# Edit by edit: an antibody against Rho guanine nucleotide exchange factor 17-like

Target, Rho guanine nucleotide exchange factor 17-like: MVAVGGKLWCGCQNRIVILKTSTLLQEHTFLVGQDSHRSVTCLVTSSVGIWVTLQGSAQVRLYHPASYDQLAEVDVTPPVHKMLA

Starting antibody Fv, with HC and LC each numbered sequentially: VH: DVQLQESGPSLVKPSQTLSLTCSVTGDSISDGFSSWIRKFPGNRLEYMGFVYLDGITNYNPSLKSRISITRDTSKNQYYLDLNSVTTEDTATYYCANRVTDYWGQGTLVTVSA VL: DIVLTQSPATLSVTPGNSVSLSCRASQSIDDSLHWYQQKSHESPRLLIKYASELMSGIPSRFSGSGSGTDFTLSINSVETEDFGMYFCQQRYGTNHTFGGGTKLEIK

Predicted complex (target, then binder):
């Protein structure tokens, strides 16, 4: 999980859950990819947003920290299992 | 108070490049996330694409071969270039901030010989 | 691409009555469905984000519901200022497509 702009981004299966850090109440949630069997493996903050990976996927997805829009999808080889900011 | 304003030519000839500017006032675009949308005659809206930080862009696949969206933070402006236009590109063009959902007033561009 | 189908294309209503506008997605988009209003000679205005979150300054007679593929915009007791075009937009993928629109007009 990562903290961004007063929000906590938590991976749960193929879903991100957004909690407000001040209350710990769920504010928003969204799916990552279409395969419910691929869990979120890494969440990394950057100056452009939050990078997210799924188990066994060679794709890294970028999400906007406020609108939650998917901004990019980048192929990497080999599949990502760890990322650093 | 944030305002967006589209500007550019109202008439473009077929096969030329349509170039539009979105000028932003009341806020800096340094953390920007903006898109271009167009409305055709007959009230159909089409997402064209967005530009974001560090050169990150995304384009509607149907336009990808001929669209370019850029920005200049020193001028606080976003730009749309659409190459090789035809009469089917006649539309009202809008720029919109994706975070705040502020929209410009739109500018009609007619493509005609 | 994710196709959004709005129905009906035109909806005639007497002010004071309630209406529902439909938007259907060609695949699941979770709750990433947003509703816009566009009146004549105006720019689109965001009414509802994420299927049901009413934007600040939008009258409470507007509400949204749905998730997955089926979404509804409801207007309780339509007022004369509500006539115009209504569009849904999805932002689930990177190609943020719009529906074809529903025209709300006076009966």
């Amino acid at each position: 999980m990562v903290a961004v702009g007063g929000k906590l981004w938590c991976g749960c299966q193929n879903r991100i859950v957004i909690l407000k850090t001040s209350t710990l109440l769920q504010e928003h949630t969204f799916l990552v990819g279409q395969d419910s069997h691929r869990s979120v493996t890494c969440l990394v903050t950057s100056s452009v947003g939050i990078w997210v990976t799924l188990q066994g996927s060679a794709q890294v997805r970028l999400y906007h920290p406020a609108s939650y829009d998917q901004l990019a999808e980048v192929d990497v080889t080999p599949p990502v299992h760890k990322m650093l900011a | 108070d944030v305002q967006l304003q589209e500007s550019g030519p109202s008439l473009v000839k077929p096969s030329q490049t349509l170039s539009l500017t979105c000028s932003v006032t009341g806020d800096s675009i340094s953390d920007g996330f903006s898109s271009w949308i167009r409305k055709f005659p007959g009230n159909r809206l089409e997402y064209m694409g967005f530009v974001y930080l560090d050169g990150i862009t995304n384009y509607n696949p149907s336009l990808k071969s001929r669209i370019s969206i850029t920005r200049d933070t020193s001028k606080n402006q976003y730009y749309l270039d659409l190459n090789s236009v035809t009469t089917e590109d006649t539309a009202t063009y809008y720029c919109a901030n994706r975070v705040t959902d502020y929209w410009g007033q739109g500018t009609l561009v007619t493509v005609s010989a | 691409d994710i196709v959004l189908t709005q129905s009906p294309a035109t909806l005639s209503v007497t002010p004071g009555n309630s209406v529902s506008l439909s938007c259907r997605a060609s695949q699941s988009i979770d709750d990433s469905l947003h509703w816009y209003q566009q009146k004549s000679h105006e720019s689109p205005r965001l009414l509802i984000k994420y299927a049901s979150e009413l934007m600040s300054g939008i009258p409470s007679r507007f509400s949204g519901s749905g998730s997955g593929t089926d979404f509804t915009l409801s207007i309780n007791s339509v007022e004369t200022e509500d006539f115009g075009m209504y569009f849904c937009q999805q932002r689930y993928g990177t190609n943020h497509t719009f529906g074809g629109g529903t025209k709300l007009e006076i009966k």

The structures and every effect on binding described here were computed by a prediction model, not measured in a laboratory.

## 1. HC Tyr52, HC Val99 and LC Tyr92

The first mutant put threonine in place of HC Tyr52, serine in place of HC Val99 and arginine in place of LC Tyr92. Scored against the template, here the starting design, its predicted binding was judged worse, so the template stayed. HC Tyr52 had lain against the target's Val48, His64 and Leu71 and hydrogen-bonded to the Val48 backbone; threonine only grazed Val48. LC Arg92 lost a hydrogen bond to the Gly33 backbone. Threonine was probably too small to cover the same nonpolar surface.

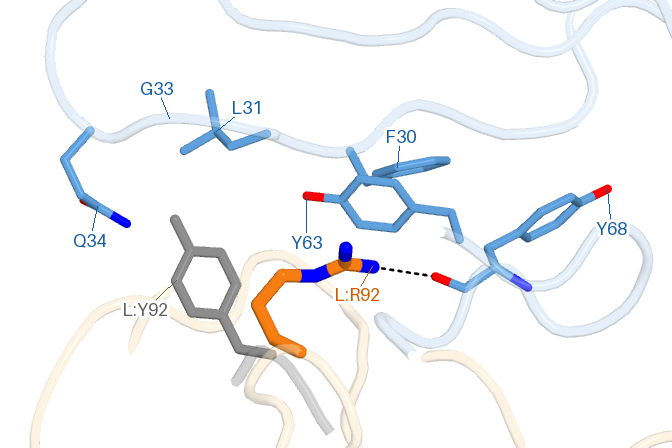
Arginine (orange) in place of LC Tyr92 (gray), near the target's Leu31, Gly33 and Gln34 (blue). Here and below, any dashes link polar atoms that lie close in one sampled model; the text goes by what most predictions agree on, which may be fewer bonds.

## 2. HC Phe33, LC Asp30, LC Asp31 and LC Tyr50

This mutant carried threonine in place of HC Phe33, isoleucine in place of LC Asp30, phenylalanine in place of LC Asp31 and histidine in place of LC Tyr50. It was probably a much weaker binder than the template, which was kept. The model could not place it reliably, so only the old contacts can be read. HC Phe33 had covered the target's His64, Asp69 and Leu71, while LC Asp30 had formed a salt bridge with Arg15. Isoleucine has no charge to offer that arginine, a likely part of the loss.

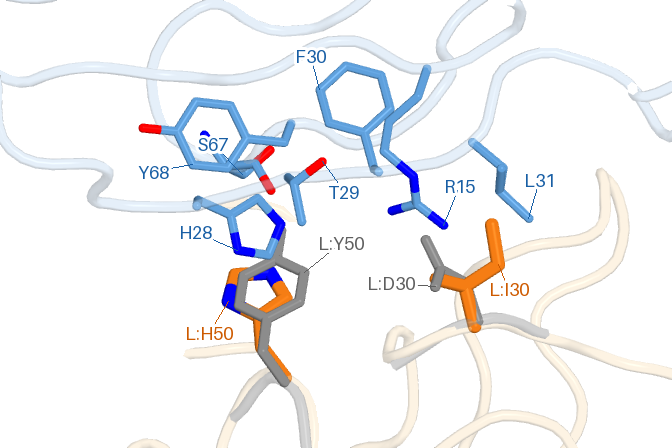
Histidine in place of LC Tyr50 and isoleucine in place of LC Asp30, near the target's Arg15, His28 and Leu31.

## 3. HC Phe33, HC Asp54 and LC Tyr92

Here tyrosine came in place of HC Phe33, leucine in place of HC Asp54 and phenylalanine in place of LC Tyr92. Predicted binding was stronger, and the mutant became the template. HC Tyr33 kept the contacts with the target's His64, Asp69 and Leu71 and added a hydrogen bond to Asp69. HC Leu54 still sat against Val48. LC Phe92 gave up its hydrogen bond to Gly33 but now rested on Leu31 and Gln34. Tyrosine plausibly helped by pairing an aromatic ring with a polar group, though the three edits were not separated.

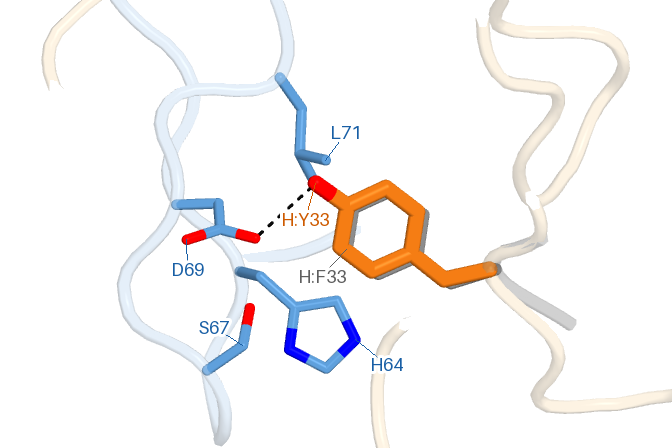
Tyrosine in place of HC Phe33, near the target's His64, Asp69 and Leu71.

## 4. LC Asp30 and LC Thr94

The next mutant had glutamine in place of LC Asp30 and aspartate in place of LC Thr94. Computationally, it bound far less favorably than the template, which stayed. No dependable pose came out. In the template, LC Asp30 paired with the target's Arg15 and hydrogen-bonded to the Leu31 backbone, and LC Thr94 touched Gln70, Leu71 and Ala72. A charged aspartate probably suited the nonpolar part of that second patch poorly.

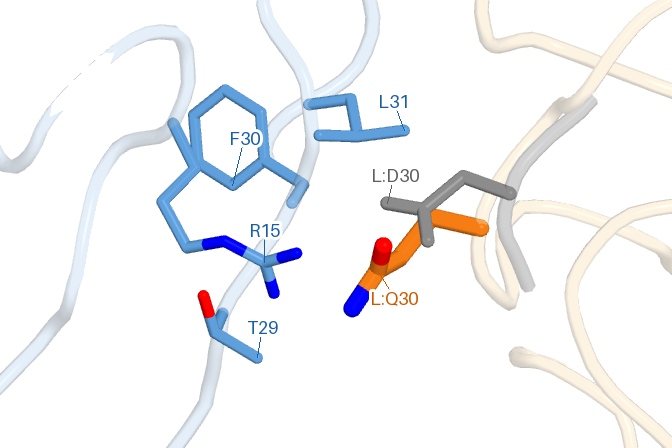
Glutamine in place of LC Asp30, near the target's Arg15, Phe30 and Leu31.

## 5. HC Tyr33 and HC Ile56

This mutant combined arginine in place of HC Tyr33 with valine in place of HC Ile56. Scored against the template, its predicted binding was judged worse, and it was dropped. HC Arg33 formed a salt bridge with the target's Asp69 and a hydrogen bond to Ser67, but lost contact with His64. HC Val56 still met Val48, as isoleucine had. The new charge pairing apparently did not repay the loss of the aromatic ring.

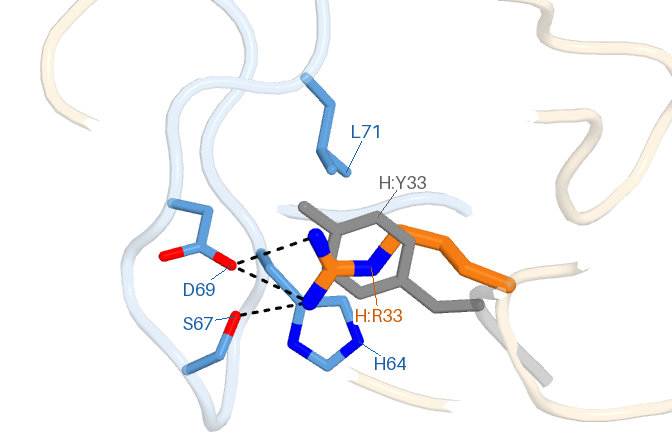
Arginine in place of HC Tyr33, near the target's His64, Ser67 and Asp69.

## 6. HC Tyr33, LC Ser28 and LC Arg91

Histidine went in place of HC Tyr33, alanine in place of LC Ser28 and threonine in place of LC Arg91. The mutant was probably a weaker binder than the template, which stayed. HC His33 kept its hydrogen bond to the target's Asp69 and its contacts with His64 and Leu71. LC Ala28 kept the backbone hydrogen bond to Gln34. LC Thr91, however, only grazed Asp69, where arginine had made a salt bridge. Losing that charge pair probably hurt, even though HC Arg98 formed a new one with Asp69.

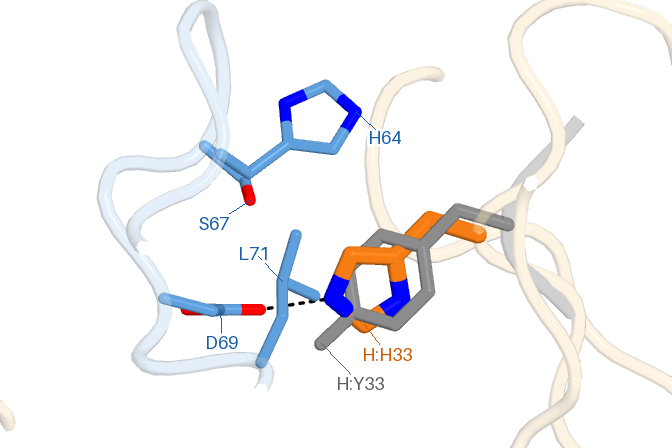
Histidine in place of HC Tyr33, near the target's His64, Asp69 and Leu71.

## 7. HC Tyr33 and LC Asp31

Here leucine stood in place of HC Tyr33 and asparagine in place of LC Asp31. Predicted binding was about the same, so the template was not replaced. HC Leu33 still lay on the target's His64 and Leu71 but lost Asp69, with which HC Arg98 now formed a salt bridge. LC Asn31 gained a hydrogen bond to the Thr29 backbone. Leucine's nonpolar bulk may cover much of what tyrosine covered, with the new polar contacts making up the rest.

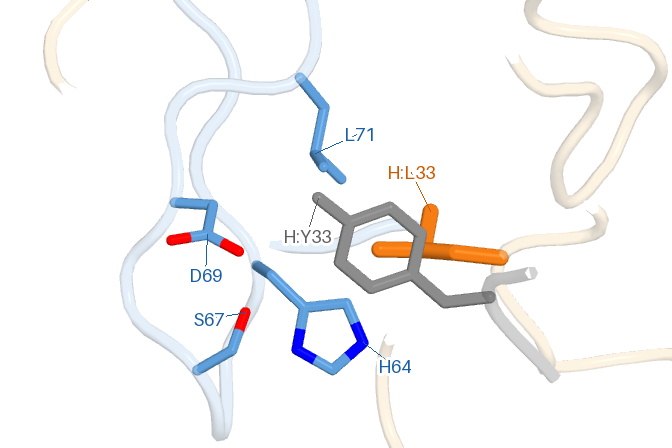
Leucine in place of HC Tyr33, near the target's His64, Asp69 and Leu71.

## 8. HC Tyr33, HC Leu54 and LC Asp30

This mutant held serine in place of HC Tyr33, valine in place of HC Leu54 and glutamate in place of LC Asp30. Computationally, it bound far less favorably than the template, which was retained. LC Glu30 kept the salt bridge with the target's Arg15 and the hydrogen bond to the Leu31 backbone, and it also reached Phe30. HC Ser33 and HC Val54 lost all steady contact. Serine was probably too small to replace the tyrosine ring.

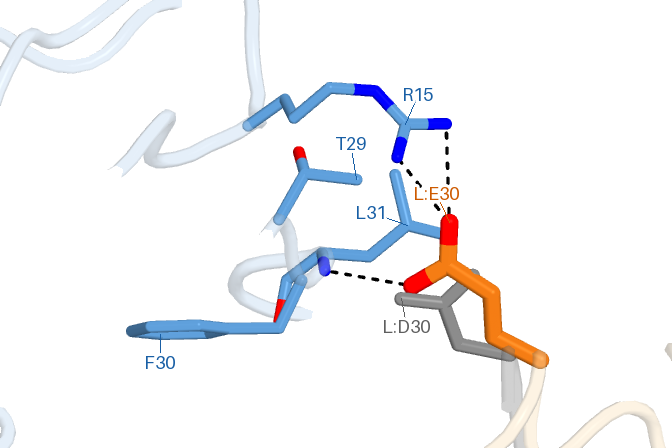
Glutamate in place of LC Asp30, near the target's Arg15, Phe30 and Leu31.

## 9. LC Gly93 and LC Thr94

Two neighbors changed: threonine in place of LC Gly93 and isoleucine in place of LC Thr94. Scored against the template, the mutant was judged the better binder in prediction, and it became the new template. LC Ile94 sat against the target's Gln70 and Ala72, though no longer Leu71. LC Thr93 made no steady contact, and LC Arg91 touched Asp69 less closely. The contacts show little net gain; isoleucine's greater nonpolar surface may have helped beside Ala72.

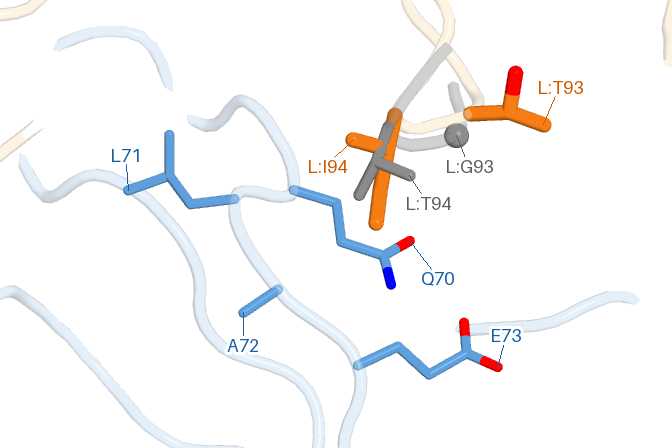
Isoleucine in place of LC Thr94 and threonine in place of LC Gly93, near the target's Gln70 and Ala72.

## 10. HC Tyr52, HC Ile56, LC Asp30 and LC Tyr50

Leucine came in place of HC Tyr52, and valine in place of HC Ile56, LC Asp30 and LC Tyr50. The mutant was probably a much weaker binder than the template, which stayed. The whole pose shifted. HC Leu52 kept only the target's Val48, losing His64, Leu71 and the backbone hydrogen bond. LC Val30 lost the salt bridge with Arg15, and LC Val50 merely brushed His28 and Ser67. Nonpolar side chains could not replace the polar contacts, a probable contributor.

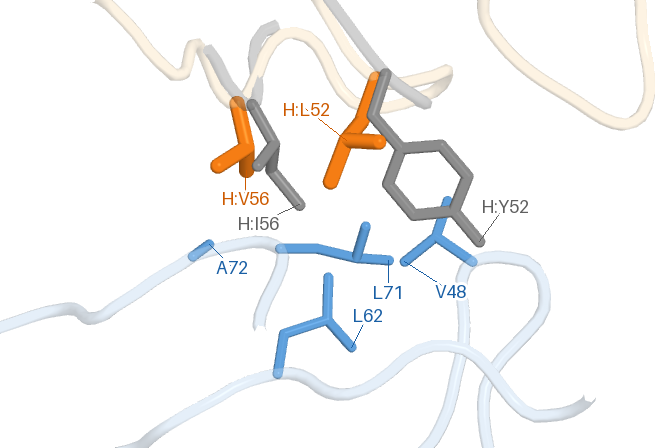
Leucine in place of HC Tyr52 and valine in place of HC Ile56, near the target's Val48, Leu71 and Ala72.

## 11. HC Ser30, HC Tyr33, HC Leu54 and LC Ile94

This mutant took lysine in place of HC Ser30, leucine in place of HC Tyr33, glycine in place of HC Leu54 and threonine in place of LC Ile94. Predicted binding was weaker, and the template held. HC Lys30 found no steady partner. HC Leu33 lost the target's Asp69 but kept His64 and Leu71, HC Gly54 only skimmed Val48, and LC Thr94 kept Gln70 and Ala72. Glycine's missing side chain may account for some of the loss.

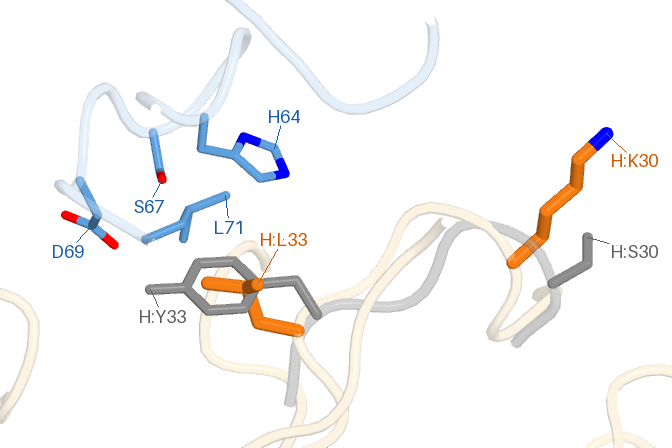
Leucine in place of HC Tyr33 and lysine in place of HC Ser30, near the target's His64, Asp69 and Leu71.

## 12. HC Val99 and LC Ile94

Leucine was placed in place of HC Val99 and threonine in place of LC Ile94. Computationally, the mutant bound far less favorably than the template, which stayed. HC Leu99 grazed the target's His64 and Ala66 much as valine had. LC Thr94 kept Gln70 but lost Ala72, and as the pose shifted LC His96 left Asp69. The larger leucine may have fitted badly, but the contacts do not fully explain so large a drop.

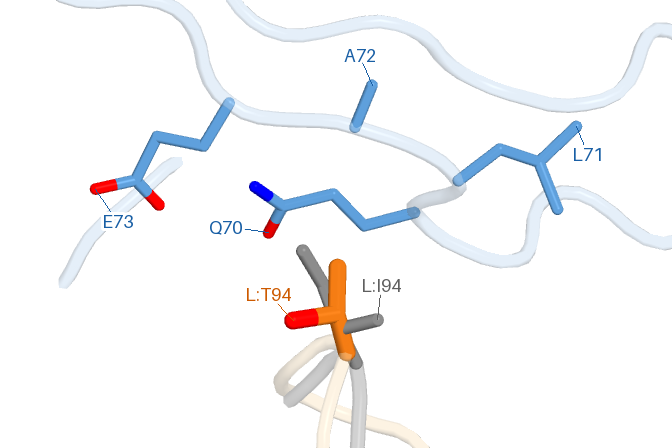
Threonine in place of LC Ile94, near the target's Gln70, Leu71 and Ala72.

## 13. HC Phe50, HC Tyr52, HC Leu53 and LC Phe92

Glutamine replaced both HC Phe50 and HC Tyr52, with valine in place of HC Leu53 and serine in place of LC Phe92. Scored against the template, the mutant's predicted binding was judged far worse, and the template stayed. Its pose was too uncertain to read. In the template, HC Phe50 met the target's Leu71, HC Tyr52 met Val48, His64 and Leu71, and LC Phe92 met Leu31 and Gln34. Removing three aromatic rings from largely nonpolar surfaces probably cost a good deal.

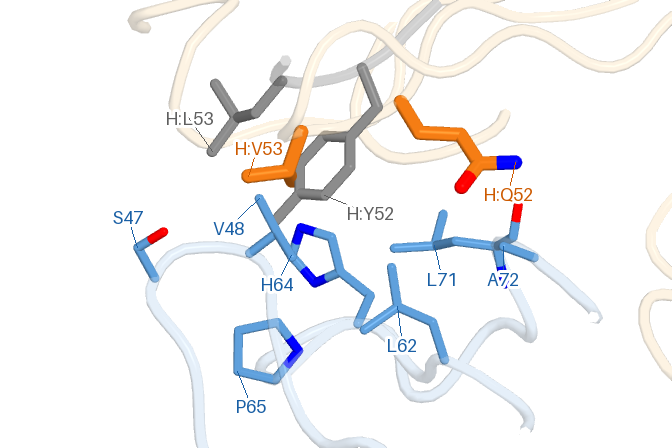
Glutamine in place of HC Tyr52 and valine in place of HC Leu53, near the target's Val48, His64 and Leu71.

## 14. HC Ser34, HC Leu53, LC Ile29 and LC Ser32

Tryptophan came in place of HC Ser34, glycine in place of HC Leu53, phenylalanine in place of LC Ile29 and lysine in place of LC Ser32. The mutant was probably a stronger binder than the template, and it took over that role. LC Lys32, where serine had touched nothing, reached the target's Phe30 and Tyr68 and hydrogen-bonded to the Tyr68 backbone. HC Val99 now met His64. On the other side, HC Gly53 and HC Leu54 lost Val48, and LC Asp30 lost its salt bridge with Arg15. HC Trp34 made no steady contact. Lysine's long, polar side chain is the most visible gain, but no mutant isolated it.

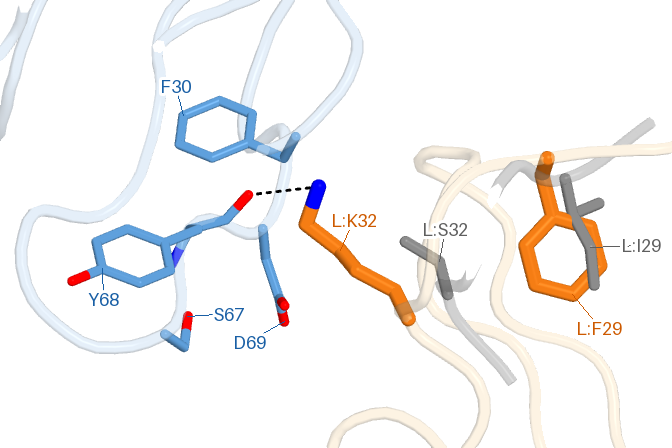
Lysine in place of LC Ser32 and phenylalanine in place of LC Ile29, near the target's Phe30 and Tyr68.

## 15. LC Phe29 and LC Asp31

This mutant paired leucine in place of LC Phe29 with glutamate in place of LC Asp31. Predicted binding was weaker, and the template stayed. LC Asp31 had hydrogen-bonded to the target's His28; glutamate made no steady contact, and neither did LC Leu29. LC Asp30 regained its salt bridge with Arg15 but left Phe30, while LC Lys32 drew away from Tyr68. Glutamate's extra length may have spoiled the fit at His28 despite its having the same charge.

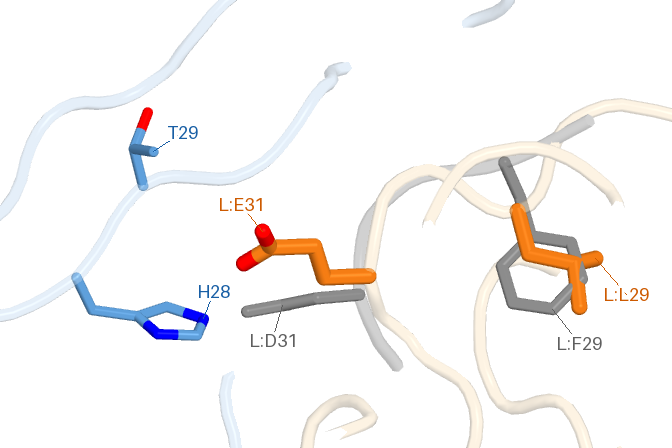
Glutamate in place of LC Asp31 and leucine in place of LC Phe29, near the target's His28 and Thr29.

## 16. HC Val99 and LC Ile94

Alanine went in place of HC Val99 and threonine in place of LC Ile94. Computationally, the mutant bound far less favorably than the template, which was kept. HC Ala99 lost the target's His64. LC Thr94 held Gln70 and exchanged Ala72 for Leu71, while LC Lys32 gained Asp69 and LC Phe92 gained Gly33. Alanine was probably too small to reach His64, though that alone hardly explains the size of the fall.

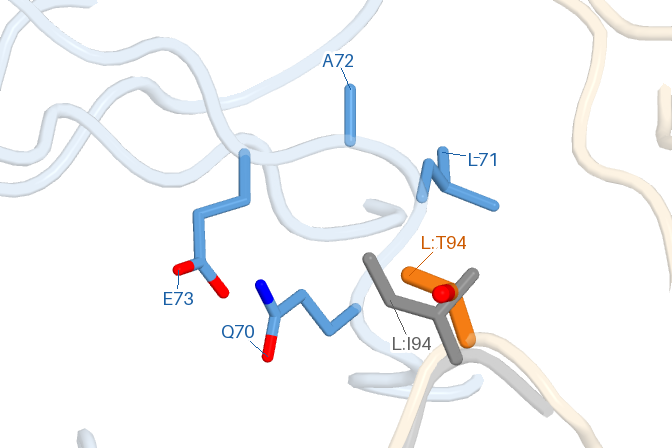
Threonine in place of LC Ile94, near the target's Gln70, Leu71 and Ala72.

## 17. HC Tyr33, HC Val99 and LC Asp31

The last mutant set serine in place of HC Tyr33, histidine in place of HC Val99 and tryptophan in place of LC Asp31. Scored against the template, its predicted binding was judged far worse. HC His99 gained hydrogen bonds to the target's Ser67 and Asp69, and LC Trp31 spread over His28, Thr29, Phe30 and Tyr68. HC Ser33, though, only grazed Leu71. The small serine probably gave up too much, but the contacts leave the size of the loss partly unexplained.

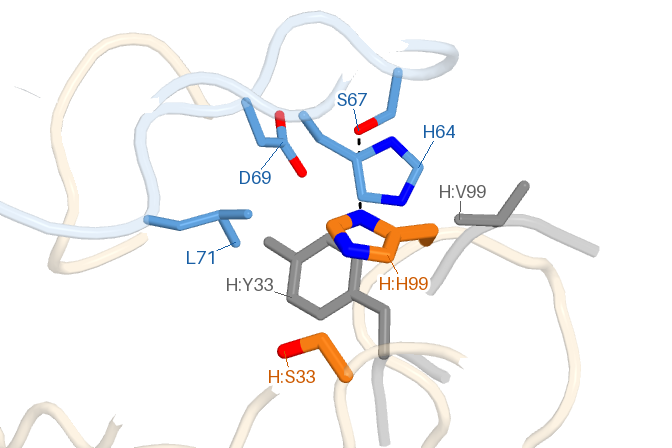
Histidine in place of HC Val99 and serine in place of HC Tyr33, near the target's His64, Ser67 and Asp69.

## The overall best

The mutant from trial 14 was never displaced. It is the overall best, predicted to bind far better than the starting design.

Final design, HC and LC: VH: DVQLQESGPSLVKPSQTLSLTCSVTGDSISDGYWSWIRKFPGNRLEYMGFVYGLGITNYNPSLKSRISITRDTSKNQYYLDLNSVTTEDTATYYCANRVTDYWGQGTLVTVSA VL: DIVLTQSPATLSVTPGNSVSLSCRASQSFDDKLHWYQQKSHESPRLLIKYASELMSGIPSRFSGSGSGTDFTLSINSVETEDFGMYFCQQRFTINHTFGGGTKLEIK

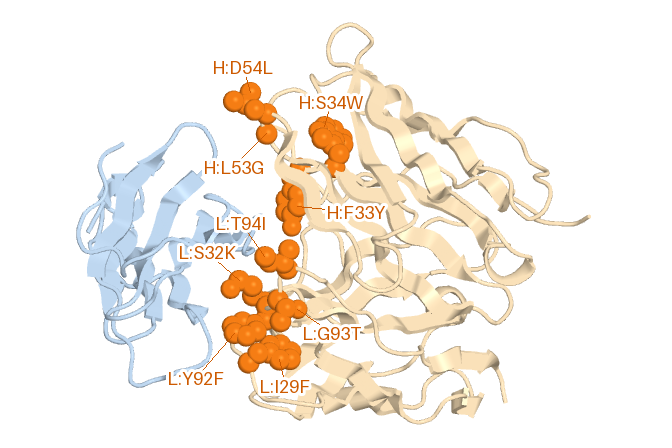
The whole final complex, with the target in pale blue, the binder in pale orange and the side chains that differ from the start as orange spheres.

## What this target wants from a binder

Every mutant combined several edits, so these lessons are what the predictions favor, not proven effects of single residues.

At HC 33, facing the target's His64, Asp69 and Leu71, they favor a tyrosine. Leucine came close once; serine appeared only in mutants that fell far behind. HC 52 seems to want its tyrosine too, to cover Val48, His64 and Leu71, since threonine, leucine and glutamine all came with losses. HC 50 is best left aromatic against Leu71, and HC 99 left as valine near His64.

On the light chain, an aromatic residue at 92 suits Leu31 and Gln34, and arginine at 91 suits the acidic Asp69. Isoleucine at 94 is favored beside Gln70 and Ala72, where aspartate came with a large loss. Aspartate at 30 is worth keeping for the Leu31 backbone; its salt bridge with Arg15 looks dispensable, as the best design lacks it. Aspartate at 31 can reach His28, tyrosine at 50 serves His28 and the Ser67 backbone, and lysine at 32 appears to suit Phe30 and Tyr68.

What to avoid is shrinking the central aromatic residues, or counting new contacts as a gain when an old anchor has been lost.